Student: How does a binder grip a site that is largely hydrophobic, with leucines, valines and alanines spread across strands and helices, while also satisfying the charged groups among them? The target is a bacterial GIY-YIG domain-containing protein, and the binder is a nanobody.

Target sequence: MTCFVYVLGSAGKARYLTYVGWTLDVERRLAQHNNGSGARSTRGRNWILLHVEQYATRQEAMSREWHLKRDRAFRKSLVRRATAAANISAPHSGTDC

Starting nanobody: QVQLVESGGGLVQAGGSLRLSCAASGRTSGIITMGWFRQAPGKEREFVAAILLYSSSTYYADSVKGRFTISRDNAKNTVYLQMNSLKPEDTAVYYCAATLLEIIPKRPEEVDYWGQGTQVTVSS

Predicted starting complex, target first:
Amino acid sequence: MTCFVYVLGSAGKARYLTYVGWTLDVERRLAQHNNGSGARSTRGRNWILLHVEQYATRQEAMSREWHLKRDRAFRKSLVRRATAAANISAPHSGTDC
Amino acid sequence: QVQLVESGGGLVQAGGSLRLSCAASGRTSGIITMGWFRQAPGKEREFVAAILLYSSSTYYADSVKGRFTISRDNAKNTVYLQMNSLKPEDTAVYYCAATLLEIIPKRPEEVDYWGQGTQVTVSS
């Protein structure tokens, strides 16, 4: 069995948000968060994957998830990198439309 | 530690095709994006294509759109670049790239791991 711990990021008008979770299937779970069927706190926003870790057991993944939720410095470092990449990749607020 | 190994480079006539492969090995579970850059002599390394491993979304530089296709295997540890309708200006060293974030790495500084590169030469 393969378990994953992940951190999502979402740029917003006021604040950059993060979400920490664990799953058996990252691809499906990411899609759920982005289509509004993930978690209540993730609805209405676009999410990108900032970080993934793999564990052999649910127990390990759940333990790591707990620590990541409390590790503000690590999550802040992920946000800094994501924000820097977004500034470089696109000022696509000018509507890629 | 992640190692990226490219293959499939070579010499081809204009209008021809090549398929590049990049195999990731080592601790690959943290890789989220894989892609390709290229560097022609005297030029900066430039973005070519990327695939987001956990959404399967693909992205291309304008200069290759419609001619190149990036894809991946089911295990998410190998990516391919199918290059069709090759032109002399496609001549470059092609580098496999991987990131630990779900980004399109437009600048080399955004890449976490590089391959050693494979030469593609398109002759007229």

Tutor: Every structure and every effect on binding here comes from computation, not measurement. Numbering runs sequentially along each chain, without an antibody scheme.

At the start, the binder's Ile32, Tyr54, Leu101 and Glu102 gather around the target strand from Ile48 to Val52, while more of CDR3 lies against the helical stretch from Arg81 to Ile88. Binder Asp112 forms a salt bridge with target Arg81, and framework residues Arg72 and Lys76 pair with target Glu27. This design is our first running best.

Student: Can I make L101F without losing binding?

Tutor: No, predicted binding drops sharply. Leu101 in CDR3 nestles against target Leu50, Arg81 and Ala82, where strand meets helix. With phenylalanine, the nanobody has no reliable placement. The ring is hydrophobic too, but is probably too bulky for that space. Leucine stays.

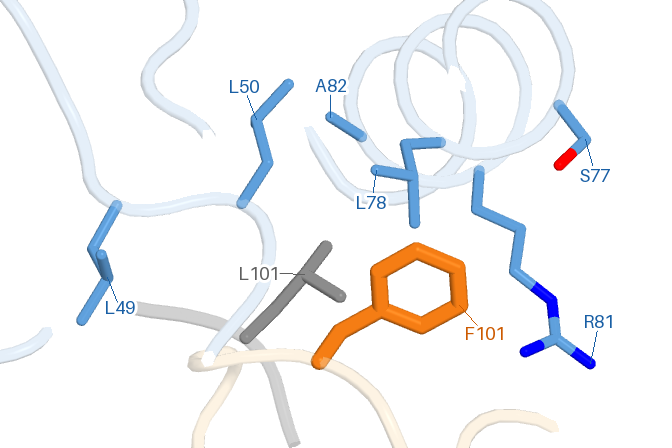
L101F near target Leu50, Arg81 and Ala82, with the old side chain gray, the new one orange and target residues blue. Only one of the repeated predictions is pictured each time, with dashes for its possible hydrogen bonds; the text follows the consensus of the predictions, so the two can differ.

Student: Is L100E+E102D+R107Q bad news for binding?

Tutor: Yes, very bad news in the prediction, so it is dropped. In CDR3, Glu102 lies against target Ile48 and Leu49 and hydrogen bonds to the Leu49 backbone. Binder Arg107 rests on target Ile88, and Leu100 grazes target Leu50, His51 and Arg81. The mutant cannot be docked convincingly. Shortening the glutamate or adding a charge nearby might upset the strand contact, but the three changes cannot be separated.

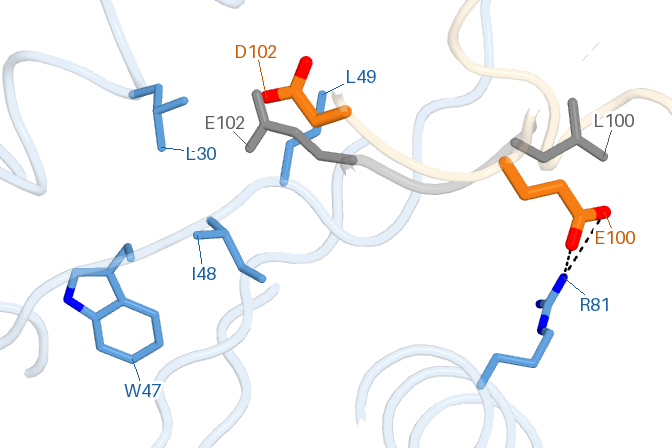
E102D and L100E with target Ile48, Leu49 and Arg81.

Student: What would you anticipate from G30S+I103R?

Tutor: A steep decline in modelled binding. Gly30 in CDR1 only brushes target Val52, while Ile103 in CDR3 covers target Ala85. The mutant finds no clear binding position. A long, charged arginine seems a poor partner for alanine's methyl group, though it is not tested alone. We keep the starting design.

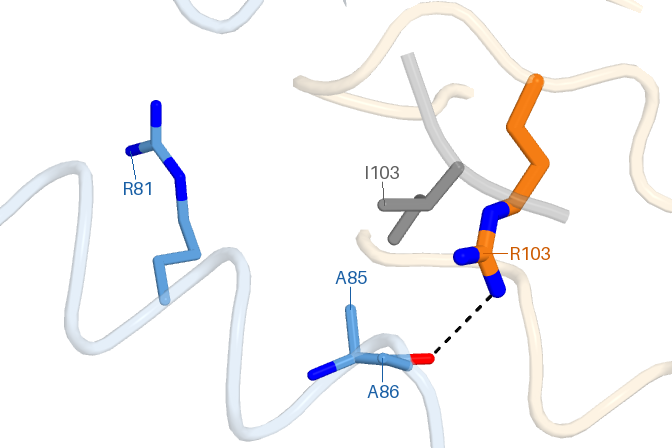
I103R beside target Arg81, Ala85 and Ala86.

Student: Does L101G+E110Y bind more tightly than the running best?

Tutor: No, it is predicted to bind about as tightly, and is not adopted. Glycine gives up the leucine's packing and just skims target Leu49 and Leu50. Further along CDR3, Glu110 touches target Ala85 and makes a backbone hydrogen bond to Arg81, whereas tyrosine spreads over Ala84, Ala85 and Ile88. A gain on the helix may offset the missing leucine.

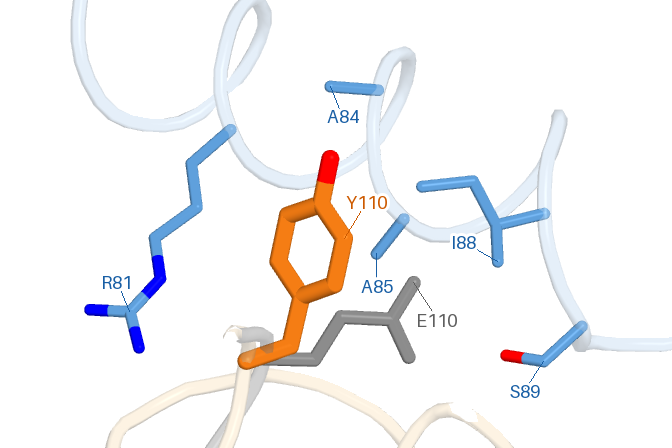
E110Y with target Arg81, Ala84, Ala85 and Ile88.

Student: Would L101Y disrupt binding?

Tutor: Yes, severe disruption is predicted. Leucine's fit against target Leu50, Arg81 and Ala82 gives way to an uncertain complex. Both aromatic replacements fare badly while the glycine mutant holds level, which suggests that crowding this spot costs more than emptying it. Leu101 remains.

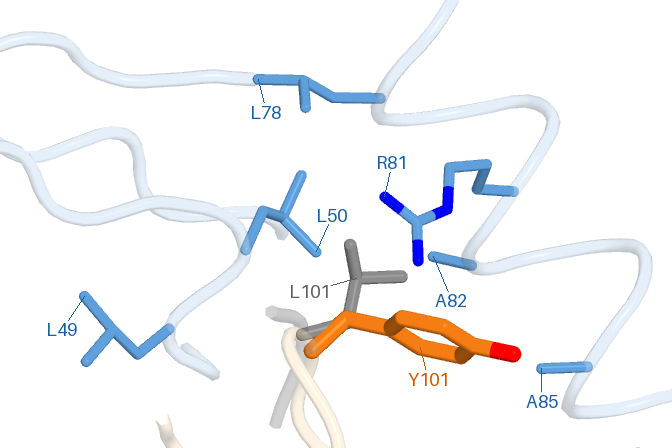
L101Y among target Leu50, Leu78, Arg81 and Ala82.

Student: If we introduce I32K, should the binder improve?

Tutor: No, expect a large decline. Ile32 in CDR1 sits on target Leu49, His51 and Val52, and with lysine no dependable arrangement emerges. Burying a charge on this mostly nonpolar strand would probably strip it of water without offering a partner. Isoleucine is retained.

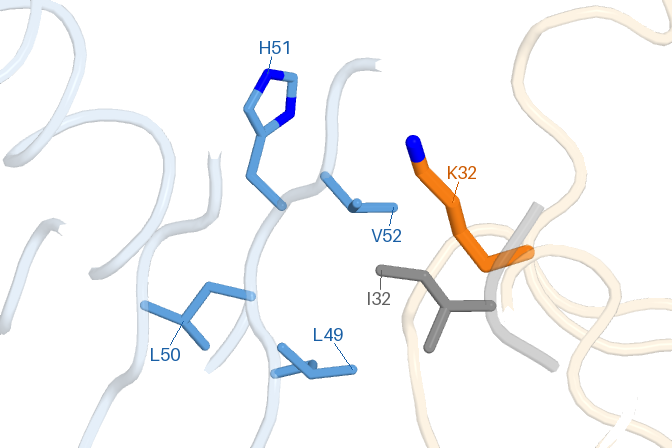
I32K against target Leu49, His51 and Val52.

Student: Can I order G30V+Y54R+K106H without worrying about binding?

Tutor: No, binding is expected to fall a long way, so we leave it. Tyr54 in CDR2 covers target Val26 and Leu49, binder Gly30 lightly meets target Val52, and Lys106 in CDR3 has no lasting contact. The mutant's placement is unresolved. Putting arginine on a hydrophobic patch is a plausible cause, although the other changes may contribute.

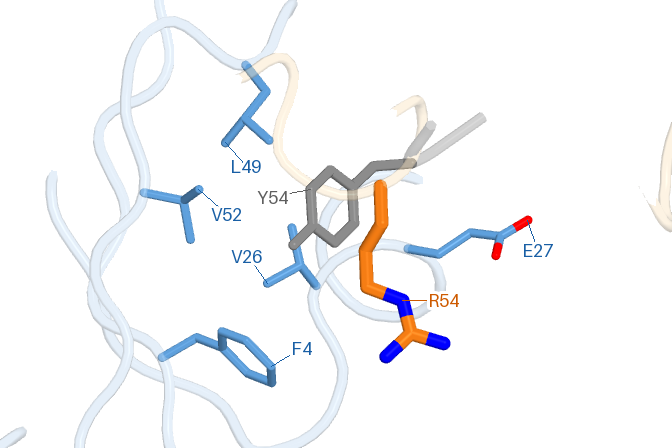
Y54R near target Val26, Glu27 and Leu49.

Student: Is I104F bad news for the interaction?

Tutor: No, the prediction is neither good nor bad. Ile104 in CDR3 hardly reaches target Ser89, and phenylalanine makes no consistent contact, so there seems little to gain or lose here. The running best is unchanged.

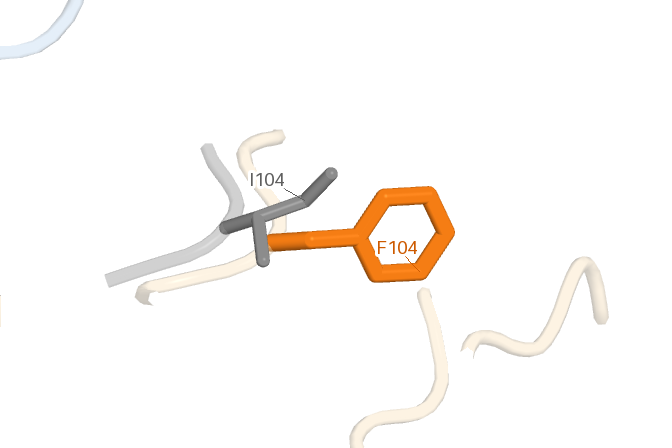
I104F, with no target residue close enough to be drawn.

Student: What outcome would you anticipate for S56P+L101R?

Tutor: A major loss of predicted binding, so neither change is kept. Ser56 in CDR2 only grazes target Glu27, while binder Leu101 fits against target Leu50, Arg81 and Ala82. No trustworthy complex forms with the mutant. Arginine would bring bulk and positive charge next to target Arg81, and proline might also distort CDR2.

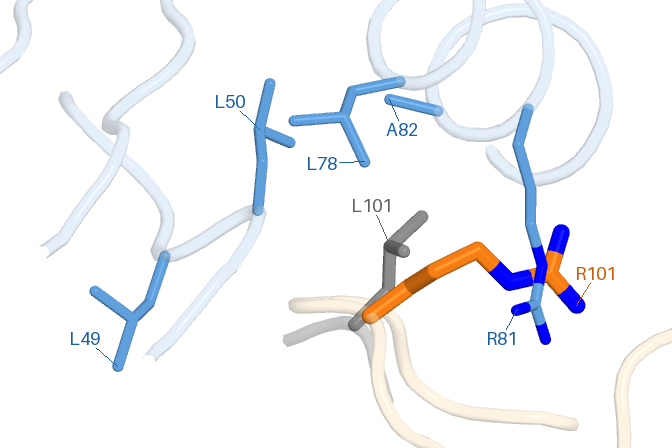
L101R, laid onto the earlier design's pose, near target Leu50, Arg81 and Ala82.

Student: Does the E110D mutant bind more tightly than the running best?

Tutor: Yes, it is predicted to bind more tightly. This CDR3 position keeps its backbone hydrogen bond to target Arg81 and trades packing on Ala85 for a hydrogen bond to Ser89. Aspartate carries the same charge on a chain one carbon shorter, which may seat it better against the helix. E110D joins the running best.

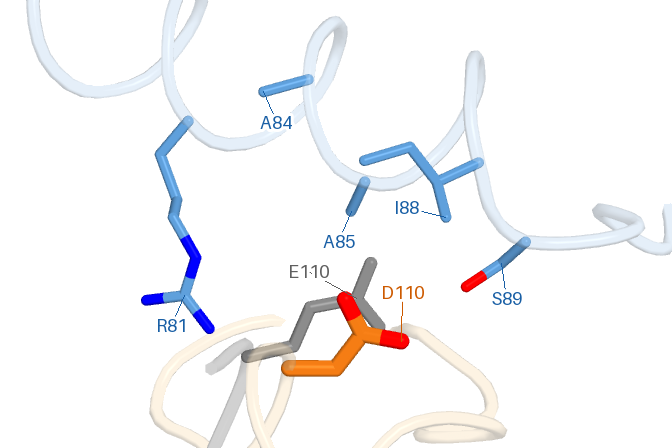
E110D with target Arg81, Ala85 and Ser89.

Student: Would G30S+S55G disrupt binding?

Tutor: No, it enhances modelled binding, and both changes carry forward. Locally little differs: binder position 30 still brushes target Val52, and position 55 in CDR2 still brushes Glu27. However, the nanobody shifts, and its Ser29 gains packing against target Phe4 and a hydrogen bond to Gln54. Removing one glycine and adding another may alter the shapes the loops can take. Since G30S is acceptable here, I103R looks the likelier culprit in their earlier pairing.

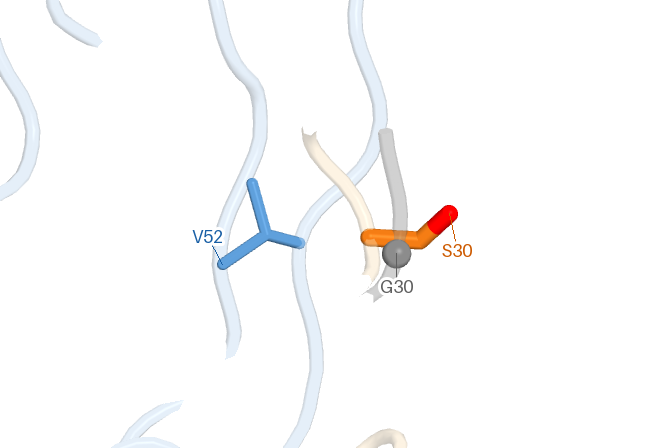
G30S beside target Val52.

Student: If we introduce D112S, should we expect improvement?

Tutor: No, expect much weaker binding. Asp112 in CDR3 forms the salt bridge to target Arg81, and with serine the nanobody has no settled position. A short, neutral hydroxyl cannot replace that charge pairing, so this single change suggests the bridge is an anchor. Asp112 stays.

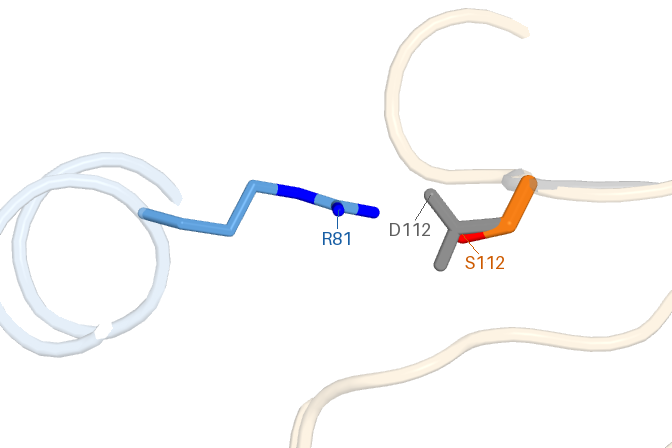
D112S, laid onto the earlier design's pose, with target Arg81.

Student: Can I make G55T+I103N+D112R and keep binding?

Tutor: No, computed binding falls heavily, and the mutant is set aside. In the running best, Gly55 skims target Glu27, Ile103 covers target Ala85, and Asp112 pairs with target Arg81. The mutant yields no credible docking. Reversing the charge probably turns attraction to Arg81 into repulsion, and asparagine would make a nonpolar contact polar, but the share of each change is unknown.

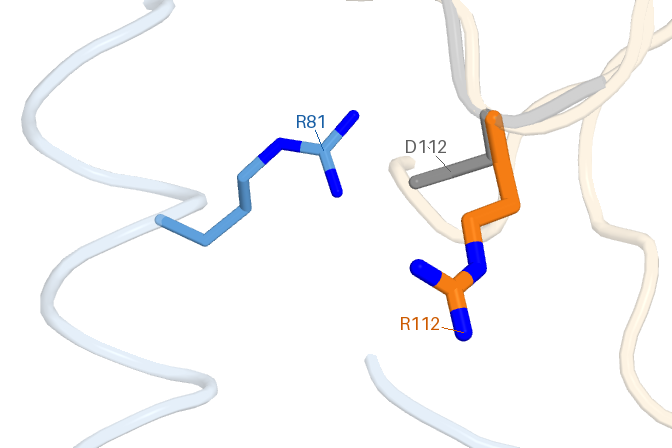
D112R, laid onto the earlier design's pose, near target Arg81.

Student: Is T33I+L52M+T99I bad news for binding?

Tutor: No, the prediction is good news, and this becomes the running best. None of the original residues touches the target consistently. Now Met52 in CDR2 reaches target Leu49, Ile99 in CDR3 just meets target Arg81, and the nanobody shifts, while Ile33 in CDR1 still has no stable contact. Flexible methionine may extend the hydrophobic cover of the strand, though the isoleucines could also help by shaping the loops.

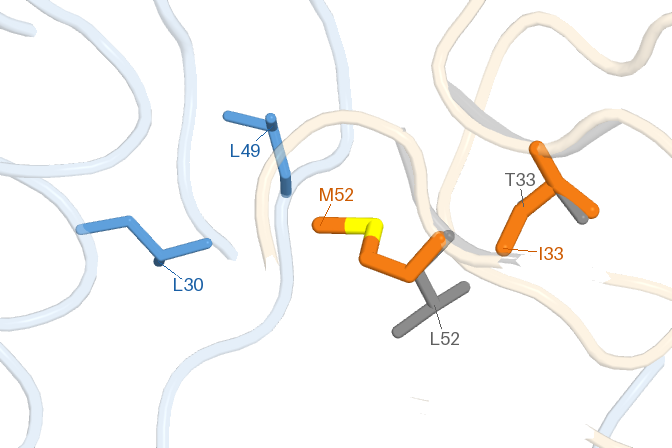
L52M and T33I with target Leu30 and Leu49.

Student: What would you anticipate if we tried S29I+Y54F?

Tutor: A large decline in predicted binding, so both are rejected. Ser29 in CDR1 touches target Phe4 and Gln54 and hydrogen bonds to the latter. Binder Tyr54 now lies against target Val26, Glu27, Leu49 and Val52. The mutant cannot be placed with any certainty. Each change removes a hydroxyl, and isoleucine adds bulk, so lost polar interactions or crowding could be responsible.

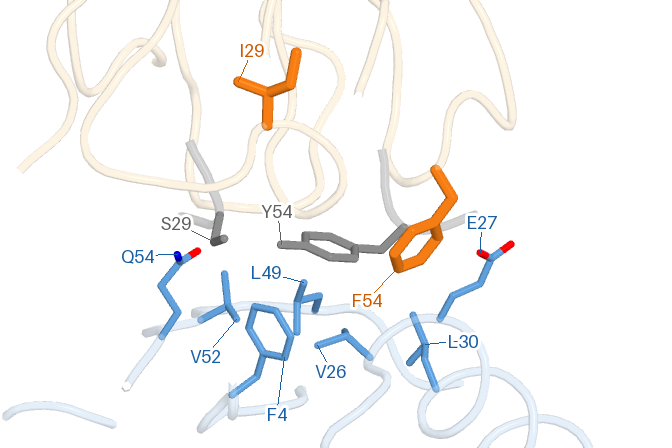
Y54F and S29I with target Phe4, Val26, Glu27 and Gln54.

Student: Does Y54S bind more tightly than the running best?

Tutor: No, far less tightly by prediction. Serine offers a hydroxyl but cannot span target Val26, Glu27, Leu49 and Val52 as tyrosine does, and no well-defined complex results. The ring's surface and reach appear to matter. Tyr54 is kept.

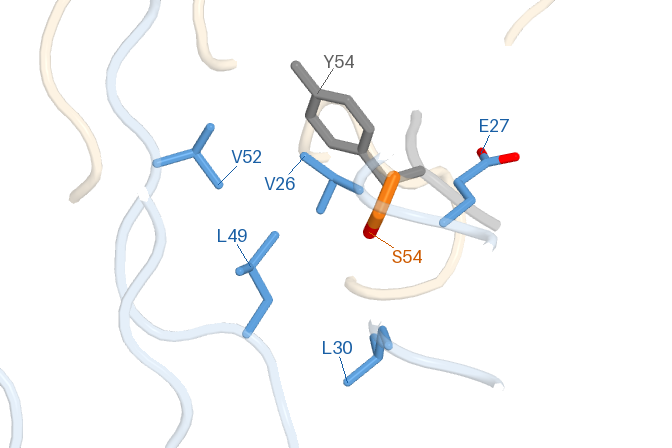
Y54S near target Val26, Glu27, Leu49 and Val52.

Student: Would I32V disrupt binding?

Tutor: No, modelled binding looks undisturbed. Valine keeps this CDR1 position against target Leu49 but loses the packing on His51 and Val52. Set beside the lysine result, that suggests nonpolar character matters more here than full reach. With no clear gain, Ile32 stays.

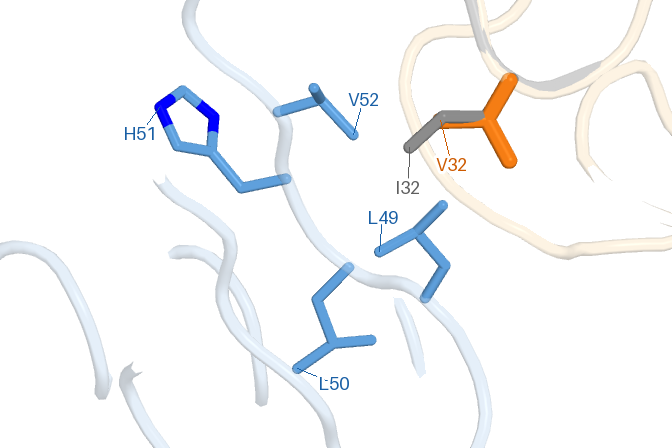
I32V with target Leu49, His51 and Val52.

Student: If we introduce L101I+E102M+V111D, should the binder improve?

Tutor: No, expect a steep decline, leaving the running best as it is. In CDR3, Leu101 fits against target Leu50, Arg81 and Ala82, Glu102 hydrogen bonds to the backbone of target Leu49, and Val111 grazes target Arg81. The mutant has no convincing binding mode. Methionine could keep a backbone pairing but lacks glutamate's carboxylate, and isoleucine branches closer to the backbone than leucine. Either difference, or the new aspartate, might spoil the fit.

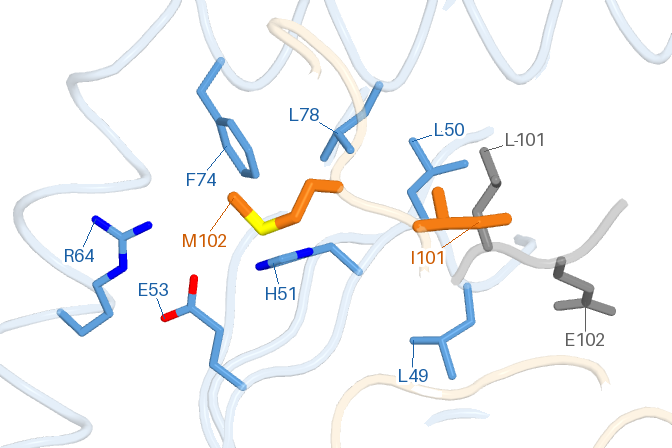
E102M and L101I, laid onto the earlier design's pose, near target Leu49, Leu50 and His51.

Student: Which design is best overall?

Tutor: The one carrying G30S+T33I+L52M+S55G+T99I+E110D. It is predicted to bind far better than the start, and its interface is modelled with confidence. The hydrogen bond from binder Asp110 to target Ser89 and the salt bridge from binder Lys76 to target Glu27 no longer appear, so neither explains its final advantage.

Final sequence: QVQLVESGGGLVQAGGSLRLSCAASGRTSSIIIMGWFRQAPGKEREFVAAIMLYGSSTYYADSVKGRFTISRDNAKNTVYLQMNSLKPEDTAVYYCAAILLEIIPKRPEDVDYWGQGTQVTVSS

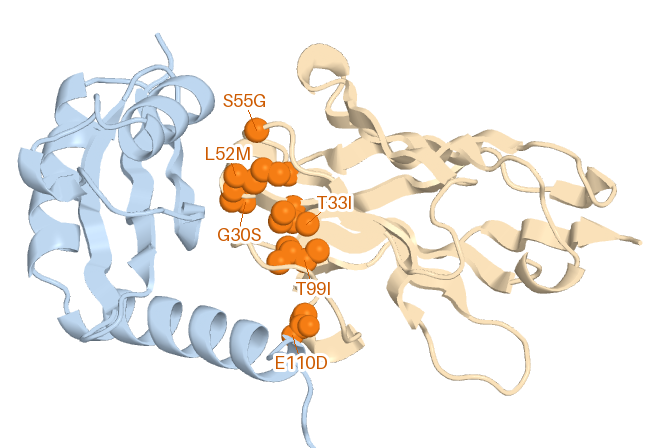
The whole final complex, with the target pale blue, the binder pale orange and side chains that differ from the start as orange spheres.

Student: So what does this target want from a binder?

Tutor: The predictions favor well-fitted hydrophobic cover around target Leu49 and Leu50. On the binder, that means isoleucine or valine at 32, tyrosine at 54 and leucine at 101, with Met52 a possible addition. Along the helix, binder Ile103 and Arg107 cover target Ala85 and Ile88.

They also favor matched polar partners: Asp112 for the charge of target Arg81, and aspartate over glutamate at binder position 110. The best design also pairs its Glu102 with the backbone of target Leu49, its Ser29 with target Gln54 and its Arg72 with target Glu27, although no mutant isolates those roles.

They argue against aromatic rings at binder position 101, lysine at 32, and serine in place of Tyr54 or Asp112. Arginine at 54, 101, 103 or 112 also looks risky, though that evidence comes only from combined changes.